# Substitutions in a nanobody against an AtuA-like protein

The target is an AtuA-like ferredoxin-fold domain-containing protein from Micrococcales.

Target sequence: MKTPCLGDIAHARAGDKGDTSILMIAPYDRADYAALCARLSPTRIAAQFGTVEGRVSVRPSPGLSALTIVLRAQLNGGVTRATTIDPHGKSLSGCLLDMPLFDEAGAS

Starting nanobody binder, numbered sequentially: EVQLVESGGGLVQPGRSLTLSCAASGFTISNSLAGWYRQAPGKQRELVAAILIEITIYADSVKGRFTISRDNAKNSIYLQMNSLRPEDTALYYCAAEDDATGEDYWGQGTQVTVSS

Here is the predicted structure of the unmutated complex.
């Protein structure tokens, strides 16, 4: 049985502006927007992408049922460009959509 | 006063194309999250396509057939709808968020009907 992930309730795309990655994510059903927002903290996103919380910004747009996520590149290190892309060749949006929908800790 | 005004809707046969236009006044759409939403009778409003900067997102049901674009000089967004199907029939709304205030704005909607 597949673990529920954000991709089960939402779709996302990524793009670039300079050294910054920008993701837009929206739920298929507007009723799931609050659940999506609750999962998309800078801490959880930073963990998912192997970066630090200070490089992640999240902007909810509740009227449009969407969120914008900004992933800034490391200013002083070329080494981190390898950590901004999934090593299995997945897009940044695919990586975001693989985030679990529920906390495993809540099951303990 | 902020306004979003849609145009370009109509009755078309399946397989044909339409271009929807949305002109914004009272704020600048260029830095805004903006998009097209649709509501079919008896259904909830759903996202069709959205644009922010160069990033575009599409509902799975319209990928490869619809294209959203923005013309910053005209303060407008567009939806090119190709290969239209009866299930695309809906009232289509333009919406945008003013990035300075966080306020979202909605057009009145333009009807698209795809029927043989």
């Amino acid at each position: 049985m597949k673990t529920p992930c954000l991709g089960d309730i939402a779709h996302a795309r990524a793009g670039d502006k300079g050294d910054t990655s920008i993701l837009m994510i929206a739920p298929y059903d507007r009723a799931d927007y609050a659940a999506l927002c609750a999962r998309l903290s800078p801490t959880r996103i930073a963990a998912q992408f192997g970066t630090v919380e200070g490089r992640v910004s999240v902007r909810p747009s509740p009227g449009l049922s969407a969120l914008t996520i900004v992933l800034r590149a490391q200013l002083n290190g070329g080494v981190t460009r390898a950590t901004t892309i999934d090593p299995h060749g997945k897009s940044l949006s695919g990586c975001l959509l693989d985030m679990p929908l529920f906390d495993e800790a809540g099951a303990s | 006063e902020v306004q979003l005004v849609e145009s370009g809707g109509g009755l078309v046969q399946p397989g044909r194309s339409l271009t929807l236009s949305c002109a914004a006044s009272g704020f600048t759409i260029s830095n805004s999250l903006a998009g097209w939403y649709r509501q079919a009778p008896g259904k909830q409003r759903e996202l069709v396509a959205a644009i922010l900067i160069e990033i575009t997102i599409y509902a799975d049901s319209v990928k490869g057939r619809f294209t959203i674009s923005r013309d910053n000089a005209k303060n407008s967004i567009y939806l090119q709808m190709n290969s239209l199907r009866p299930e695309d029939t809906a009232l289509y709304y333009c919406a945008a968020e003013d990035d300075a205030t966080g306020e979202d704005y909605w057009g009145q909607g333009t009807q698209v009907t795809v029927s043989s």

Every structure and binding change described here is a computational prediction, not an experimental observation.

## Trial 1: Leu52Tyr

Problem: Leu52, in the binder's CDR2 loop, rests against target Met24 and Thr68. Does Leu52Tyr give better predicted affinity than the starting design has?

Solution: Yes, predicted affinity is better. Tyr52 keeps the contact with target Thr68 and trades Met24 for Ile22. The broad ring plausibly covers this largely nonpolar strand surface better. This variant becomes the incumbent, the design on which a new substitution is made.

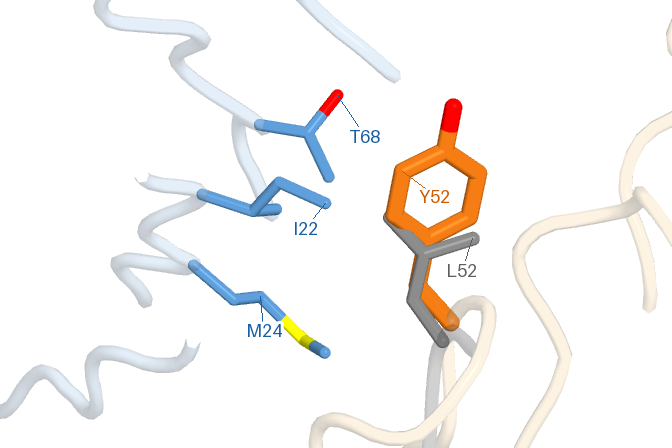
Leu52Tyr, with the old side chain gray, the new one orange, and target Ile22, Met24 and Thr68 blue. In every panel, a dashed line is a polar contact in that particular model; the description keeps to bonds found in a majority of the models.

## Trial 2: Ala95Thr

Problem: Ala95, at the base of the binder's CDR3, sits against target Leu64. Is the binder with Ala95Thr predicted to be weaker or stronger?

Solution: Much weaker in the prediction, so Ala95 stays. The variant cannot be placed reliably on the target. Threonine's branched side chain may need more room than there is beside Leu64.

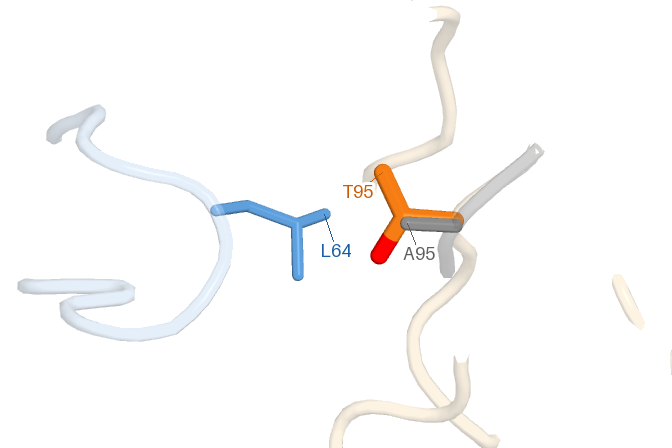
Ala95Thr, laid onto the earlier design's pose, with target Leu64.

## Trial 3: Gly102Asp

Problem: Gly102, in CDR3, has no consistent contact with the target. What would you expect if Gly102Asp were applied to the binder?

Solution: Expect weaker binding, and so Gly102 remains. Asp102 forms a salt bridge with target Arg59, which does not explain the loss. Perhaps the loop needs a backbone shape that glycine adopts more easily.

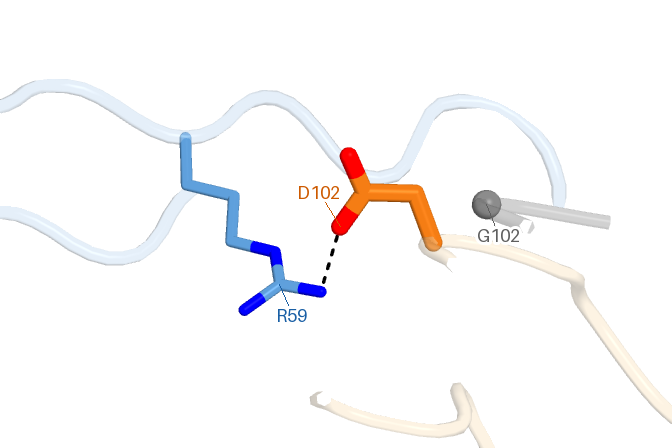
Gly102Asp, shown with target Arg59.

## Trial 4: Ile57Leu

Problem: Ile57, in CDR2, lies against target His11, Ala12 and Met24. Does Ile57Leu make the modelled binder stickier?

Solution: Yes, it is predicted to be stickier, and Leu57 joins the incumbent. It keeps those contacts and adds target Arg13 and Ala26, although binder Leu33 loses touch with target Met24. Moving the branch point away from the backbone probably lets a side chain of the same size settle better across these strands.

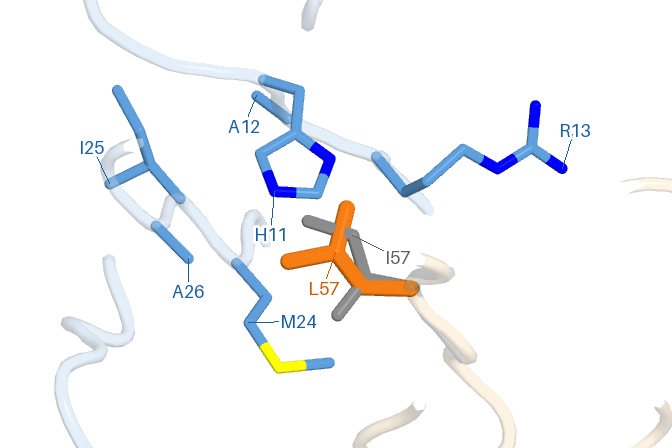
Ile57Leu among target His11, Ala12, Arg13, Met24, Ile25 and Ala26.

## Trial 5: Asp99Phe

Problem: Asp99, in CDR3, only grazes target Arg59. Is Asp99Phe likely to harm predicted binding?

Solution: Yes, it is predicted to be very harmful, and Asp99 is kept. Phe99 leans on target Arg59 and makes a backbone hydrogen bond to it, while binder Leu33 regains target Met24. These gains leave the result unexplained, but removing a negative charge near arginine may cost more than the ring returns.

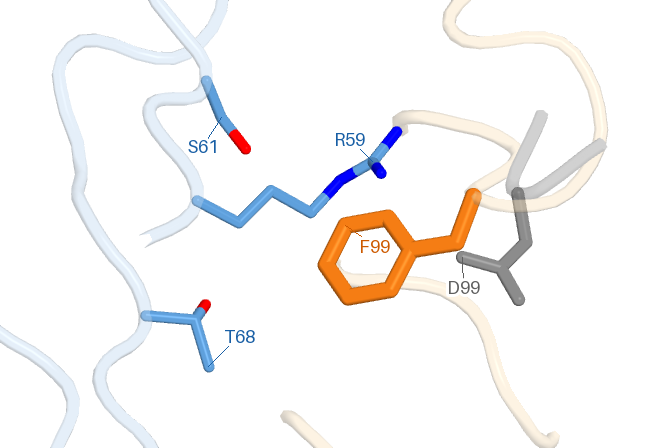
Asp99Phe with target Arg59, Ser61 and Thr68.

## Trial 6: Leu33Tyr

Problem: Leu33, in the binder's CDR1, touches target Leu64. Does Leu33Tyr give better predicted affinity than the incumbent has?

Solution: No, predicted affinity is far poorer, so Leu33 stays. Tyr33 reaches target Met24 and Ala66 as well as Leu64. Wider contact need not mean better fit: the ring may crowd this nonpolar patch or bury its hydroxyl without a partner.

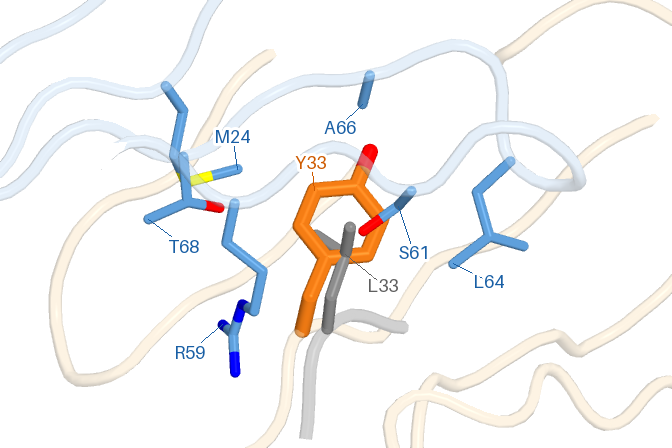
Leu33Tyr with target Met24, Arg59, Ser61, Leu64, Ala66 and Thr68.

## Trial 7: Asp104Arg

Problem: Asp104, late in CDR3, lies against target Leu64. Weaker or stronger in the model: the binder with Asp104Arg?

Solution: Far weaker, the model predicts, and the substitution is dropped. No dependable bound arrangement emerges. A long side chain may fit poorly beside the target helix carrying Leu64, and the charge reversal could add to the cost.

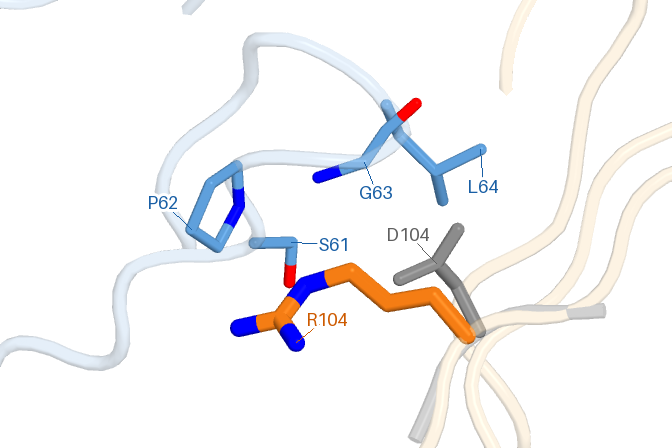
Asp104Arg with target Ser61, Pro62, Gly63 and Leu64.

## Trial 8: Tyr52Glu

Problem: In the incumbent, Tyr52 of CDR2 covers target Ile22, Met24 and Thr68. What would you expect from Tyr52Glu?

Solution: Expect much weaker binding, which leaves Tyr52 in place. Glu52 still touches target Met24 and Thr68, and adds a hydrogen bond to Thr68 and a salt bridge to Arg59. A close approach of like charges, binder Arg45 and target Arg30, also disappears. Apparently none of this repays losing the ring and drawing a charge out of water onto a mostly nonpolar surface.

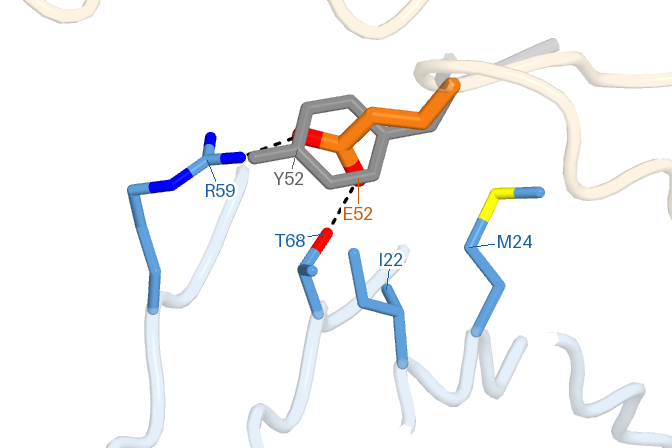
Tyr52Glu with target Ile22, Met24, Arg59 and Thr68.

## Trial 9: Ala95Val

Problem: Ala95 of CDR3 now just brushes target Leu64. Does Ala95Val make the binder stickier in the prediction?

Solution: No, it is predicted to be far less sticky, and alanine remains. As with threonine, the binder's placement is uncertain. Since polar and nonpolar replacements both fare badly, size or branching next to the backbone is the likelier cause.

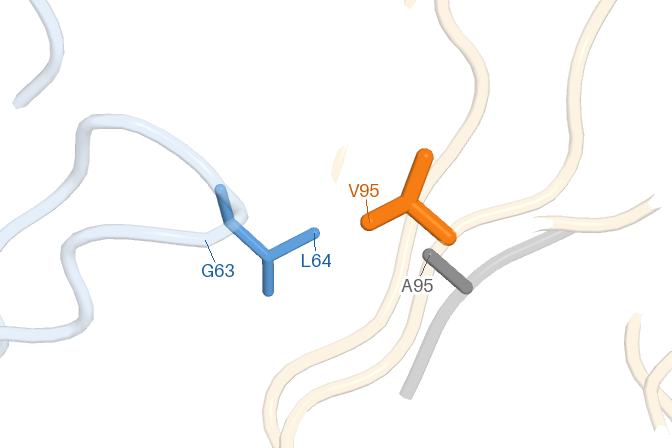
Ala95Val with target Gly63 and Leu64.

## Trial 10: Ile55Tyr

Problem: Ile55, in CDR2, contacts target Arg13, Gly15, Ile22 and Met24. Is Ile55Tyr likely to be harmful to modelled binding?

Solution: Yes, the predicted harm is large, so Ile55 is retained. The model offers no trustworthy complex to inspect. A rigid aromatic ring may simply not fit where isoleucine nestles against the target's strands.

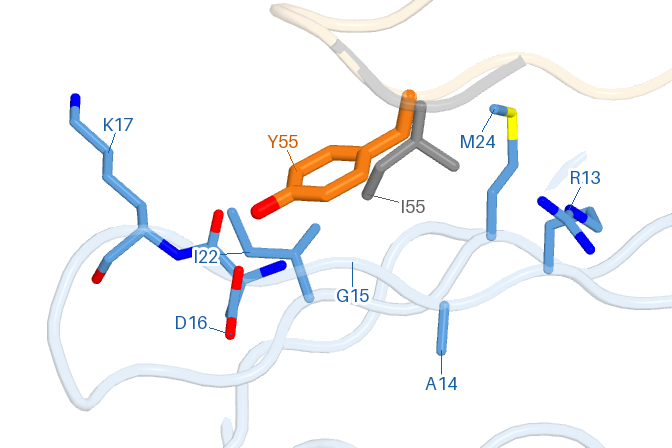
Ile55Tyr, laid onto the earlier design's pose, with target Arg13 through Lys17, Ile22 and Met24.

## Trial 11: Ile53Tyr

Problem: Ile53, also in CDR2, makes only glancing contact with target Ile22. Does Ile53Tyr give better computed affinity than the incumbent has?

Solution: Yes, computed affinity is better, and Tyr53 is carried forward. It lies against target Lys17 and Ile22, probably because the ring reaches their hydrocarbon portions where isoleucine falls short. Neighbouring contacts shift too: binder Leu33 gains target Thr68, binder Ile55 trades target Gly15 for Leu23, and binder Tyr52 gives up target Ile22.

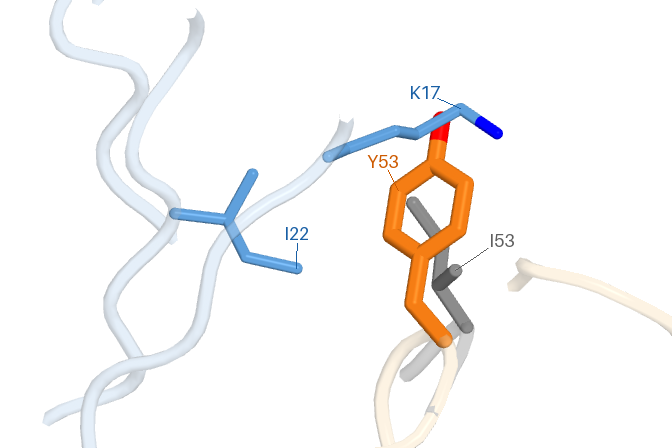
Ile53Tyr with target Lys17 and Ile22.

## Trial 12: Asp98Ser

Problem: Asp98, in CDR3, scarcely reaches target Arg59. Is predicted binding weaker or stronger with Asp98Ser?

Solution: Weaker, by prediction, so Asp98 stays. Ser98 has the same marginal contact. Binder Tyr52 regains target Ile22, and binder Ile55 trades target Leu23 back for Gly15. These shifts give no clear explanation, though aspartate may help through longer-range attraction to target Arg59 or by shaping the loop.

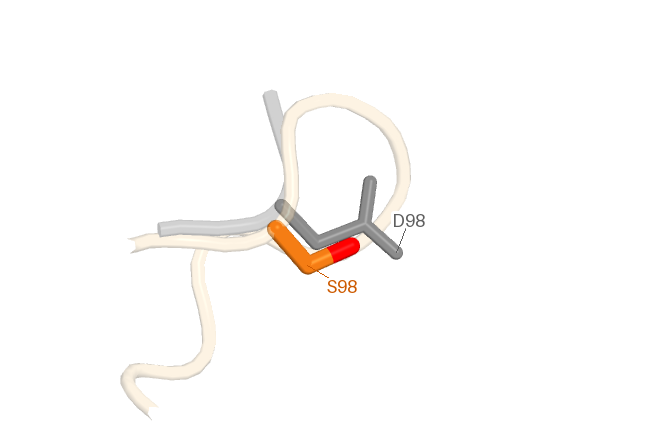
Asp98Ser, with no target residue near enough to be drawn.

## Trial 13: Leu57Asn

Problem: Leu57 of CDR2 rests on target His11, Ala12, Arg13 and Met24. What would you expect if the binder carried Leu57Asn?

Solution: Expect far weaker binding; the incumbent keeps Leu57. The variant has no reliable docked position. Asparagine resembles leucine in outline but is polar, which suggests that this site needs hydrophobic character as well as shape.

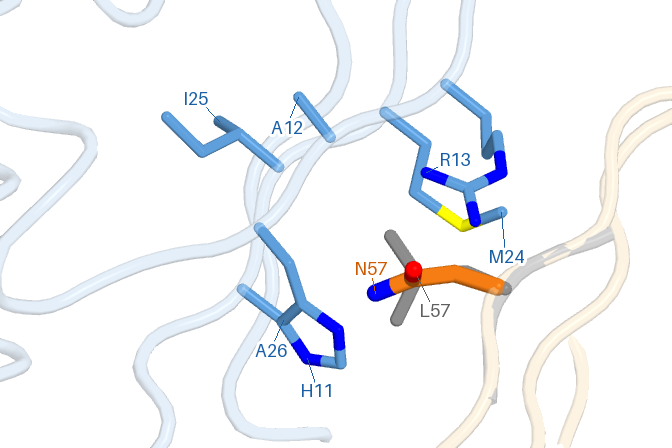
Leu57Asn, laid onto the earlier design's pose, with target His11 through Arg13 and Met24 through Ala26.

## Trial 14: Asp104Met

Problem: Asp104 of CDR3 still contacts target Leu64. Does Asp104Met make the modelled binder stickier?

Solution: No, it is modelled as much less sticky and is set aside. Its position on the target is unresolved. Methionine is uncharged, so arginine's positive charge cannot be the shared cause. Both substitutions lengthen the side chain and remove the carboxylate, and either change could matter.

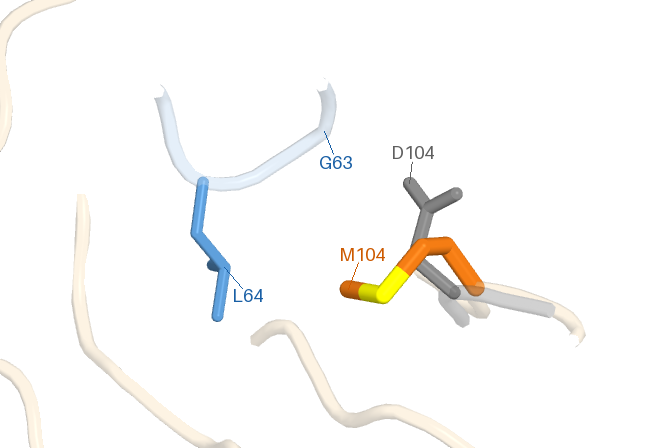
Asp104Met with target Gly63 and Leu64.

## Trial 15: Ile55Met

Problem: Ile55 of CDR2 now touches target Arg13, Ala14, Ile22, Leu23 and Met24. Is Ile55Met likely to harm predicted binding?

Solution: Yes, it is predicted to be harmful, though less so than tyrosine, and Ile55 stays. Met55 keeps all those contacts and adds target Gly15, so lost contact is not the explanation. Compact isoleucine may fit the site without the cost of immobilizing a flexible chain.

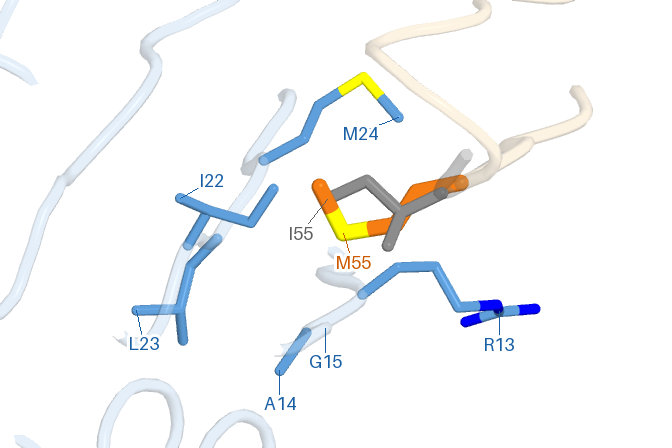
Ile55Met with target Arg13, Ala14, Gly15, Ile22, Leu23 and Met24.

## Trial 16: Tyr52Asn

Problem: Tyr52 of CDR2 currently lies on target Met24 and Thr68. Does Tyr52Asn improve on the incumbent's predicted affinity?

Solution: No, predicted affinity is poorer, and tyrosine is kept. Asn52 touches target Met24 and hydrogen-bonds to Thr68. Binder Leu33 loses target Thr68, while binder Ile55 swaps target Leu23 for Gly15. As with glutamate, a polar bond seems a poor exchange for the ring's broad surface.

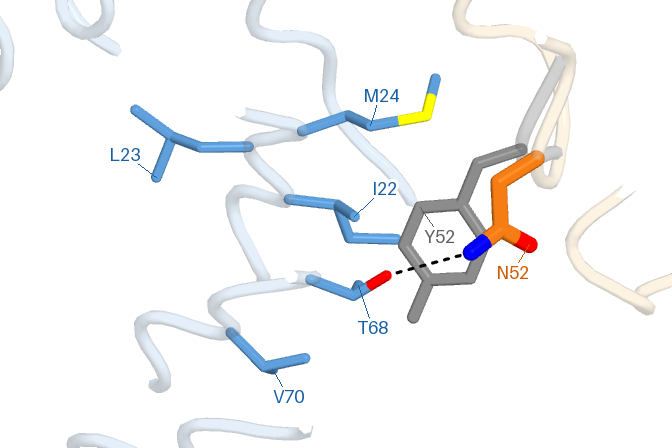
Tyr52Asn with target Ile22, Leu23, Met24, Thr68 and Val70.

## Trial 17: Thr101Val

Problem: Thr101, in CDR3, lightly brushes target Arg59. Weaker or stronger in the prediction: the binder with Thr101Val?

Solution: Neither: predicted binding is about equal, and the incumbent stands. Val101 has no persistent target contact. Binder Leu33 loses target Thr68, and binder Asp99 loses the salt bridge it makes to target Arg59 in the incumbent. That bridge may therefore be dispensable, and the Asp99Phe result may also reflect bulk or loop shape.

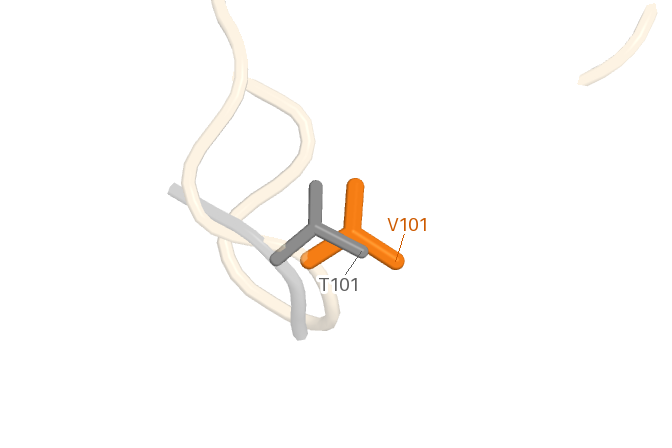
Thr101Val, with no target residue close enough to appear.

## Trial 18: Asp104Val

Problem: Asp104 of CDR3 sits against target Leu64. What would you expect from Asp104Val?

Solution: Expect weaker binding, though the drop is smaller than with arginine or methionine. Asp104 stays. Val104 preserves the contact with target Leu64, and binder Leu57 gains target Ile25. Taken together, the variants suggest that a short side chain is better tolerated here and that aspartate's charge or polarity adds something further.

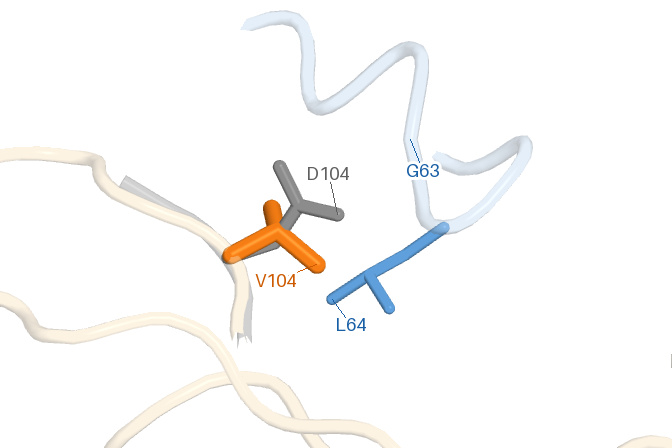
Asp104Val with target Gly63 and Leu64.

## The resulting design

The best design carries Leu52Tyr, Ile53Tyr and Ile57Leu, all in CDR2. It is predicted to bind far better than the starting nanobody, and its interface is modelled with confidence.

Final sequence: EVQLVESGGGLVQPGRSLTLSCAASGFTISNSLAGWYRQAPGKQRELVAAIYYEITLYADSVKGRFTISRDNAKNSIYLQMNSLRPEDTALYYCAAEDDATGEDYWGQGTQVTVSS

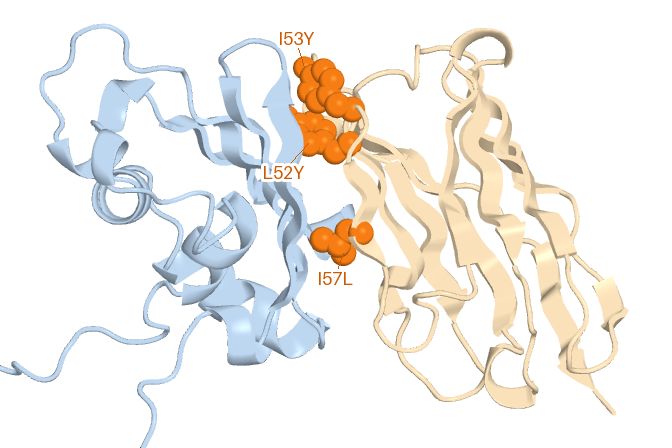
The whole final complex, with the target pale blue, the binder pale orange, and side chains that differ from the start as orange spheres.

## What this target wants from a binder

The predictions favor a CDR2 that covers the target's strands with well-fitted aromatic and aliphatic side chains. Binder Tyr52 lies over target Met24 and Thr68, and binder Tyr53 over target Lys17 and Ile22. Around target Arg13 and Met24, the preferred binder residues are Ile55 and Leu57, where branching appears to matter alongside hydrophobicity.

Near target Leu64, they favor keeping the binder's aliphatic Leu33, small Ala95 and short, acidic Asp104. Near target Arg59, they favor keeping binder Asp98, Asp99 and Gly102. Binder Tyr37, Tyr58 and Glu97 also make polar contacts, to target Leu64, His11 and Arg59 respectively, but no trial tests them.

The predictions argue against larger side chains at binder positions 33 and 95, aromatic or flexible ones at 55, long ones at 104, and nonaromatic polar ones at 52 and 57. They also caution against choosing a substitution merely for a new salt bridge or hydrogen bond, since a variant can gain either and still be predicted to bind more weakly.